A single cysteine sits in the target, a peptide deformylase from Synergistota, on a loop at the site considered here. Enzymes of this family remove the formyl group from the N-terminus of newly made proteins.

Target sequence: MENRKGKVLKVRVFPDPVLRQPVEEVRDFGEELSDLLADMWATMYAKDGVGLAAPQVGISKSLAVIDHHGDRYVVVNPQILSQDGEEEGEEGCLSFPGIFVNVKRPSRIRLRFQDETGAVKEMELQGFIARVFLHEIDHLRGRLLIDHVSPIRRQMIKTRLAKRSEDR

Starting minibinder, 67 residues: LFLFKLTREQRRRVKRAAVRAFPDVFSQADVEALDDGPGVNHAFFSRLLRVFGDDFSAFLRFVRRAQ

Structure prediction before any mutation:
Amino acid sequence: MENRKGKVLKVRVFPDPVLRQPVEEVRDFGEELSDLLADMWATMYAKDGVGLAAPQVGISKSLAVIDHHGDRYVVVNPQILSQDGEEEGEEGCLSFPGIFVNVKRPSRIRLRFQDETGAVKEMELQGFIARVFLHEIDHLRGRLLIDHVSPIRRQMIKTRLAKRSEDR
Amino acid sequence: LFLFKLTREQRRRVKRAAVRAFPDVFSQADVEALDDGPGVNHAFFSRLLRVFGDDFSAFLRFVRRAQ
């Protein structure tokens, strides 16, 4: 039974500079982290995400949350140990509303990360779940969806997002 | 990572298509579920993706056809 409920936070949208800001390693696994995690989970579910990275809610920390088929992962301070293969797949991102692009990514990865208690995990992942992890880890590296597309496509996306903000 | 931004009407169409295509997995209750609750769409689309065995391309083709 959960002891506290998360609040839905504002999702930051490109070109918000926080999306490119360097993140800090998480060193304190106490109540502040627990509160942020509750908010990130609530935000991810409210926005129909399968993953969410802390920069997307304005927090420059090396932290993401992922839910794959009910298997929830708290991904703290991740490090990709190895990668191989290649798979192209379509991705959308909460920070790029209405934008979907094909992205080439390694089809298999081995990574190390910490959970919400600070315990170290190592996992080998492939296919869709690997893609989800890589997408969120990109955010923690300041790498965004538009970084995976051609310069022409990138400019088209920037224009489309600028028009969307002008409608407000 | 995020899979779709669908209107309420588009989500309803996808749910109806899922009931039609996979009646042993989905029911009319899935079509009638509240769209406003936290995680409602996540649960549905996670189940649908599982039907396709995490074949993301097949899943996307289905959703696009149905919306």
């Amino acid at each position: 039974m959960e002891n506290r409920k998360g609040k839905v936070l504002k999702v930051r949208v490109f070109p918000d500079p926080v999306l490119r800001q360097p993140v800090e390693e998480v060193r304190d696994f106490g109540e502040e982290l627990s509160d942020l995690l509750a908010d990130m989970w609530a935000t991810m579910y409210a926005k129909d995400g399968v993953g969410l990275a802390a920069p997307q809610v304005g927090i420059s920390k090396s932290l993401a949350v992922i839910d794959h088929h009910g298997d929830r992962y708290v991904v703290v301070n991740p490090q990709i140990l190895s990668q191989d293969g290649e798979e192209e797949g379509e991705e959308g991102c909460l920070s790029f509303p209405g934008i979907f692009v094909n992205v080439k990514r390694p089809s298999r990865i081995r990574l190390r990360f910490q959970d919400e208690t600070g315990a170290v995990k190592e996992m080998e992942l492939q296919g869709f779940i690997a893609r989800v992890f890589l997408h969120e880890i990109d955010h923690l590296r300041g790498r965004l969806l538009i970084d995976h597309v051609s310069p022409i496509r990138r400019q088209m996306i920037k224009t489309r997002l600028a028009k969307r903000s002008e409608d407000r | 990572l995020f899979l779709f931004k669908l209107t309420r009407e588009q989500r309803r169409r996808v749910k109806r298509a899922a009931v039609r295509a996979f009646p042993d997995v989905f029911s009319q209750a899935d079509v009638e579920a509240l769209d406003d609750g936290p995680g409602v769409n996540h649960a549905f689309f996670s189940r649908l993706l599982r039907v396709f065995g995490d074949d993301f391309s097949a899943f996307l083709r289905f959703v696009r056809r149905a919306q």

Every structure and outcome here is a computed prediction about the interface, and none is a laboratory measurement. Each variant carries one or more swaps in the binder and is compared with the parent sequence, meaning the best design up to that point.

## Variant 1: L1F

With L1F, the modelled interface improves greatly. The binder's first residue keeps its backbone hydrogen bonds to target V50, G51 and E136, and still lies against V50, E91, V132 and H135. The phenyl ring also reaches target F128 and R131, so it probably fills this pocket more fully than leucine. Nearby, binder L3 gains a backbone bond to target D48. The swap enters the parent sequence.

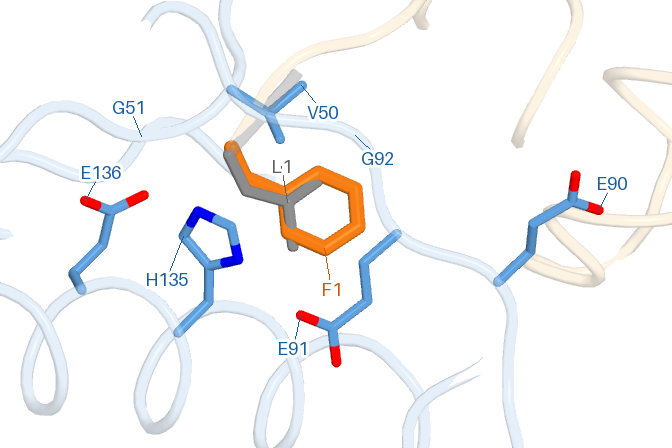
L1F among target V50, G51, E91, H135 and E136, with the old side chain gray, the new one orange and the target's residues blue. Throughout, dashed lines are the polar contacts of just the one model drawn; a bond that most other predictions lack is treated as absent in the text.

## Variant 2: S46Y

S46Y is predicted to destabilize the complex. In helix 3, serine hydrogen-bonds to target H69, whereas tyrosine lies across V50, D67 and H69 and bonds to the D67 backbone. Binder D54 also loses its hydrogen bond to target H68, suggesting that the ring disturbs a polar network. S46 stays.

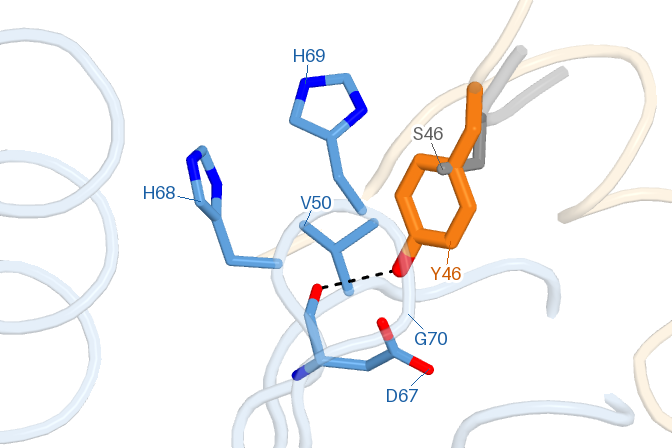
S46Y beside target V50, D67, H68 and H69.

## Variant 3: S46H

The modelled interaction gets weaker with S46H. Histidine retains serine's bonds to target H69, adds bonds to the D67 and H69 backbones, and touches V50, H68 and H69. These richer contacts do not explain the decline, though the position may simply prefer a small residue. The swap is dropped.

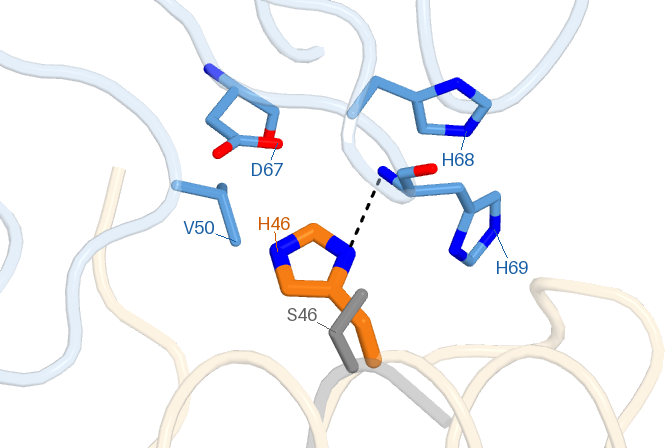
S46H with target V50, D67, H68 and H69.

## Variant 4: F56W

F56W makes the modelled interface deteriorate sharply. In the parent sequence, this helix 4 phenylalanine rests against target E90, F100 and F128. Tryptophan bonds to the E90 backbone but leaves F100, and binder S57 loses its hydrogen bond to target E90. The larger indole seems a poor match for this space, and F56 is retained.

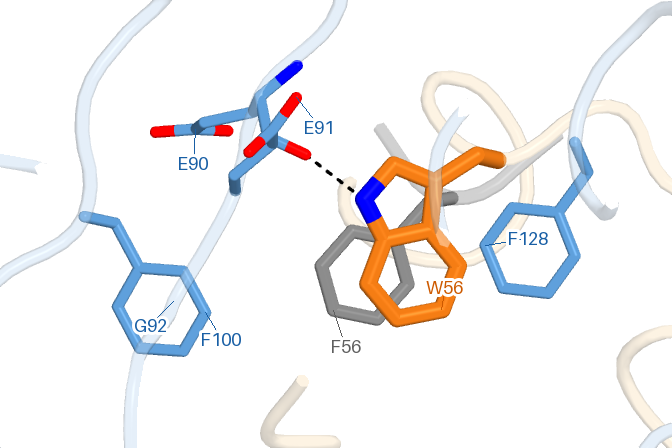
F56W near target E90, F100 and F128.

## Variant 5: L49F

L49F is predicted to destabilize the complex severely. Either side chain reaches from helix 3 to target H69 and F128, and the only contact lost is the packing of binder D54 against target H69. That hardly accounts for so large an effect, although a rigid ring may crowd the spot. Leucine remains.

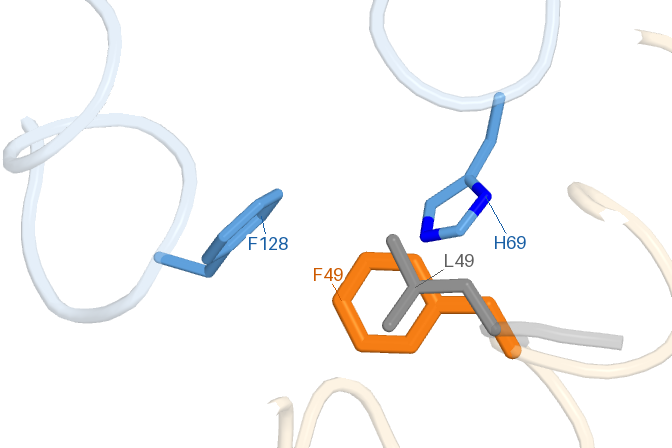
L49F against target H69 and F128.

## Variant 6: L60R

With L60R, the modelled interaction gets stronger. Arginine preserves leucine's packing from helix 4 onto target E90 and F100, and takes over the salt bridge to E90 from binder R64. Its long stem and charged tip plausibly suit this aromatic and acidic patch. Elsewhere, binder R11 gains a salt bridge to target D48. R60 is carried forward.

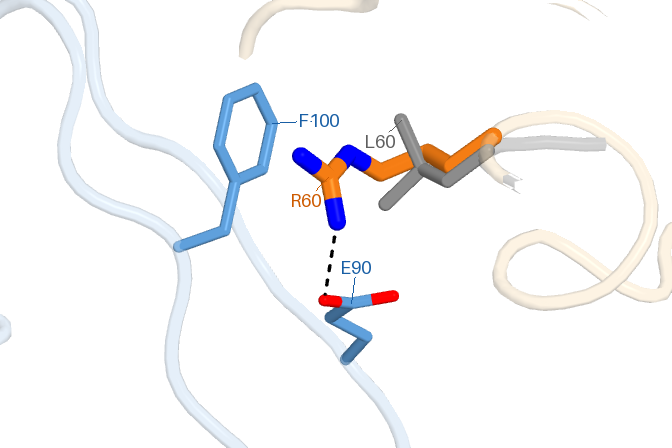
L60R next to target E90 and F100.

## Variant 7: F2Q+R50G

Together, F2Q+R50G are predicted to stabilize the complex. In the N-terminal loop, glutamine keeps the backbone bond to target G92 and the contacts with C93, L94 and F100, while adding a hydrogen bond to the G98 backbone. In helix 3, glycine gives up arginine's bond to the target H69 backbone and only grazes that residue. The new polar contact may help, but neither swap is tested alone. Both join the parent sequence.

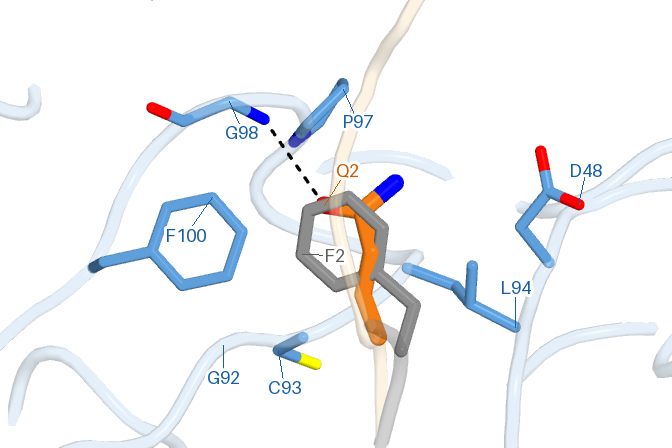
F2Q alongside target G92, C93, L94, G98 and F100.

## Variant 8: F56W+R64K

The modelled interaction gets much weaker with F56W+R64K. Tryptophan again trades contact with target F100 for a bond to the E90 backbone, while lysine, farther along helix 4, maintains the salt bridge to E90 that binder R64 has regained. Given its effect alone, F56W is the likelier cause. Neither swap is kept.

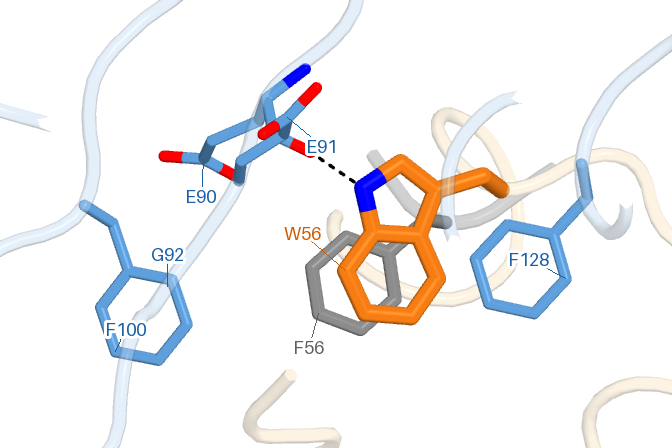
F56W with target E90, G92, F100 and F128.

## Variant 9: H42F+R64N

H42F+R64N leaves the modelled interface essentially unchanged. Phenylalanine in helix 3 covers target Y45 and D67 as histidine does, and adds V50. Asparagine loses the salt bridge to target E90 and finds no lasting partner. That bridge may be dispensable with binder R60 present, or the swaps may offset each other. The parent sequence stands.

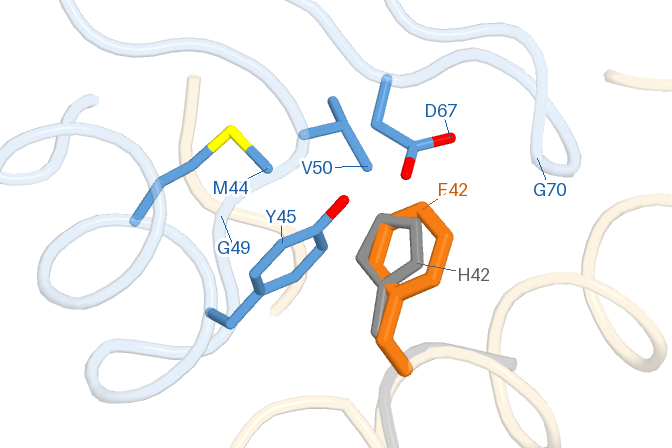
H42F among target Y45, V50 and D67.

## Variant 10: R60P

Under R60P, the modelled interface deteriorates badly. Proline loses both the salt bridge to target E90 and the packing against E90 and F100. Lacking a backbone NH, it may also distort helix 4. The changes extend to the N-terminal loop, where binder Q2 and L3 lose their hydrogen bonds to target G98 and D48, respectively. Arginine stays.

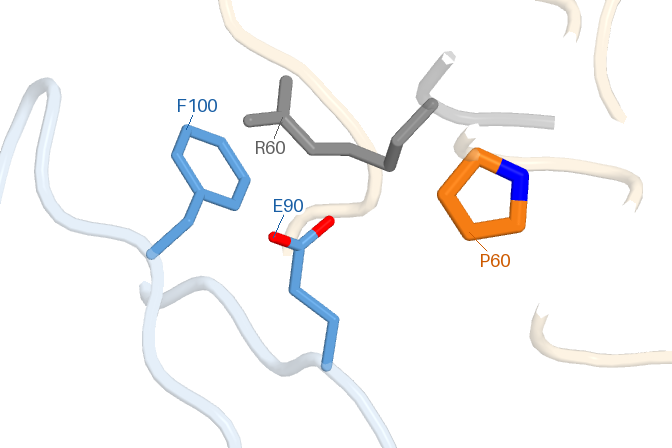
R60P beside target E90 and F100.

## Variant 11: S46N+F56Y

S46N+F56Y is predicted to destabilize the complex. Asparagine loses serine's backbone hydrogen bond to target H69 and makes only glancing contact with V50 and H69. Tyrosine keeps target E90 and F128 but, like tryptophan, loses F100. Either swap could be responsible, since each enlarges a side chain where extra bulk has already fared poorly. Both are discarded.

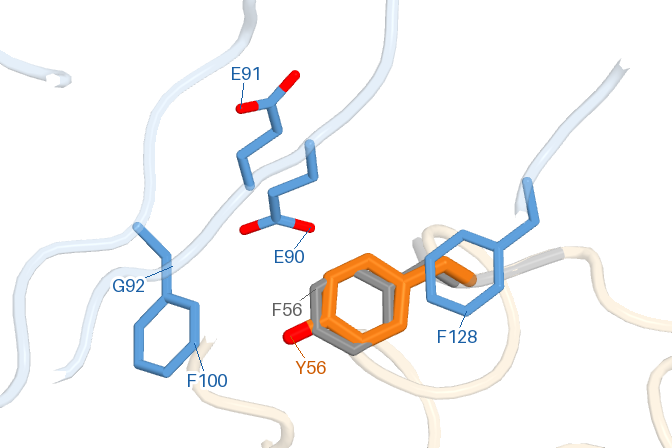
F56Y near target E90, F100 and F128.

## Variant 12: L3M

The modelled interaction is about as strong with L3M. Methionine keeps this loop residue's backbone bond to target D48 and its contact with V50, and adds packing against D48. The backbone pairing may matter more here than the exact shape of the hydrophobic side chain. The parent sequence keeps L3.

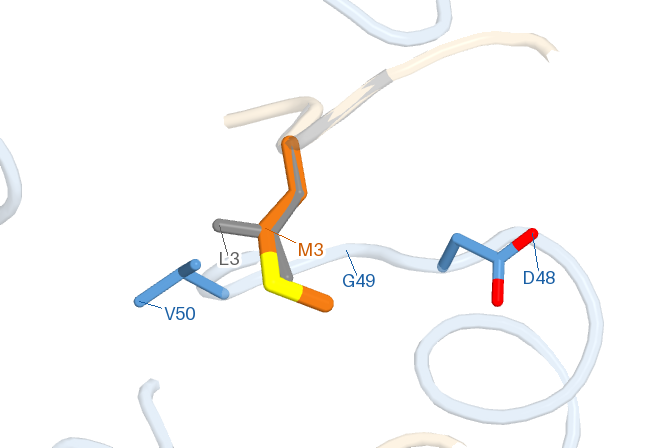
L3M along target D48, G49 and V50.

## Variant 13: G39E

The modelled interface improves with G39E. Glycine in helix 3 has no consistent contact with the target, while glutamate leans on target Y45. Binder H42 gains a hydrogen bond to the target G49 backbone, and binder R64 loses its bridge to target E90. As the glutamate forms no salt bridge with the target, added packing or a steadier helix is the likelier explanation. E39 is adopted.

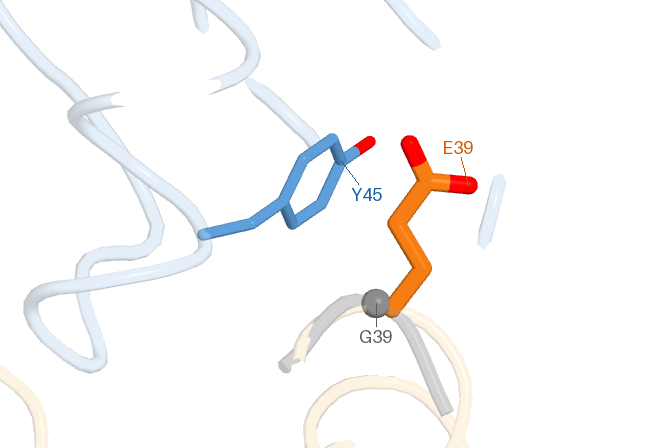
G39E next to target Y45.

## Variant 14: H42L

H42L has no clear effect on the predicted stability of the complex. Leucine stays against target Y45 and picks up V50, but gives up D67 and the hydrogen bond to the G49 backbone. Nonpolar contact may make up for the polar losses. Histidine is retained.

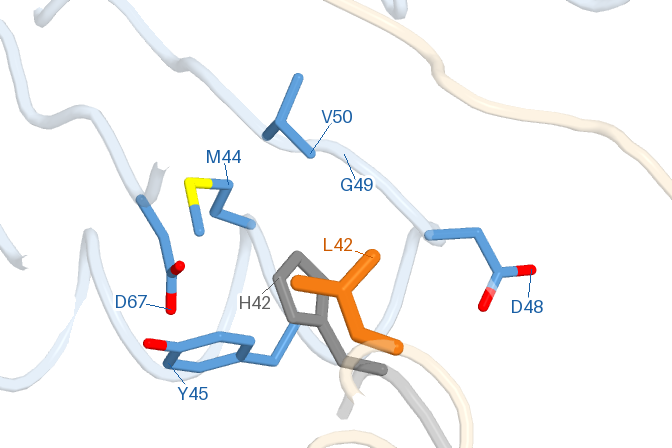
H42L among target Y45, G49, V50 and D67.

## Variant 15: F4V

With F4V, the modelled interface holds steady. Both side chains touch target D48 from the N-terminal loop, so the ring appears unnecessary. At target E90, binder R64 regains its salt bridge as binder S57 loses its hydrogen bond. The swap is not carried forward.

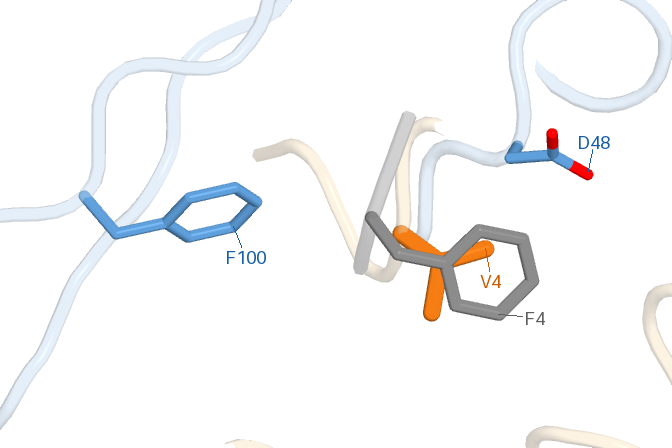
F4V with target D48 and F100.

## Variant 16: Q2M

Q2M leaves the modelled interaction much as it is. Methionine preserves the backbone bond to target G92 and the contacts with C93, L94 and F100. It replaces glutamine's hydrogen bond to target G98 with packing against P97 and G98, apparently an even exchange. Q2 remains.

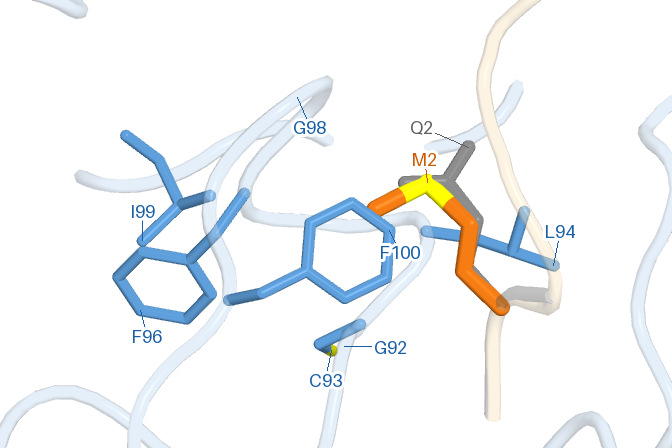
Q2M alongside target G92, C93, L94, G98 and F100.

## What the predictions favor

The best design overall is variant 13, which carries L1F+F2Q+G39E+R50G+L60R. Its modelled interface is greatly improved over the start and is predicted with confidence.

Final sequence: FQLFKLTREQRRRVKRAAVRAFPDVFSQADVEALDDGPEVNHAFFSRLLGVFGDDFSAFRRFVRRAQ

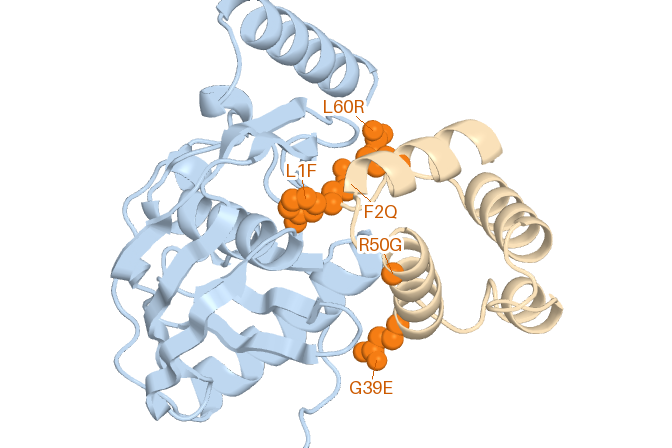
The whole final complex, with the target pale blue, the binder pale orange and the side chains that differ from the start as orange spheres.

The predictions favor a binder whose first three residues pair their backbone with target V50, G51, G92 and D48. Phenylalanine at binder position 1, reaching target F128, V132 and H135, gives the largest gain. Its neighbors are more forgiving: glutamine or methionine serves at 2, leucine or methionine at 3, and phenylalanine or valine at 4.

On helix 3, the preferred binder residues are glutamate over glycine at 39, against target Y45, a small serine at 46, beside target H69, and leucine at 49, against target H69 and F128. Binder position 42 accepts histidine or leucine. On helix 4, the predictions favor phenylalanine at 56, spanning target F100 and F128, and arginine at 60, which both packs and pairs with target E90.

The swaps to avoid, as modelled, are rings at binder positions 46 and 49, tryptophan and possibly tyrosine at 56, and proline at 60. At 46 and 56, an added hydrogen bond does not appear to compensate for a bulkier side chain.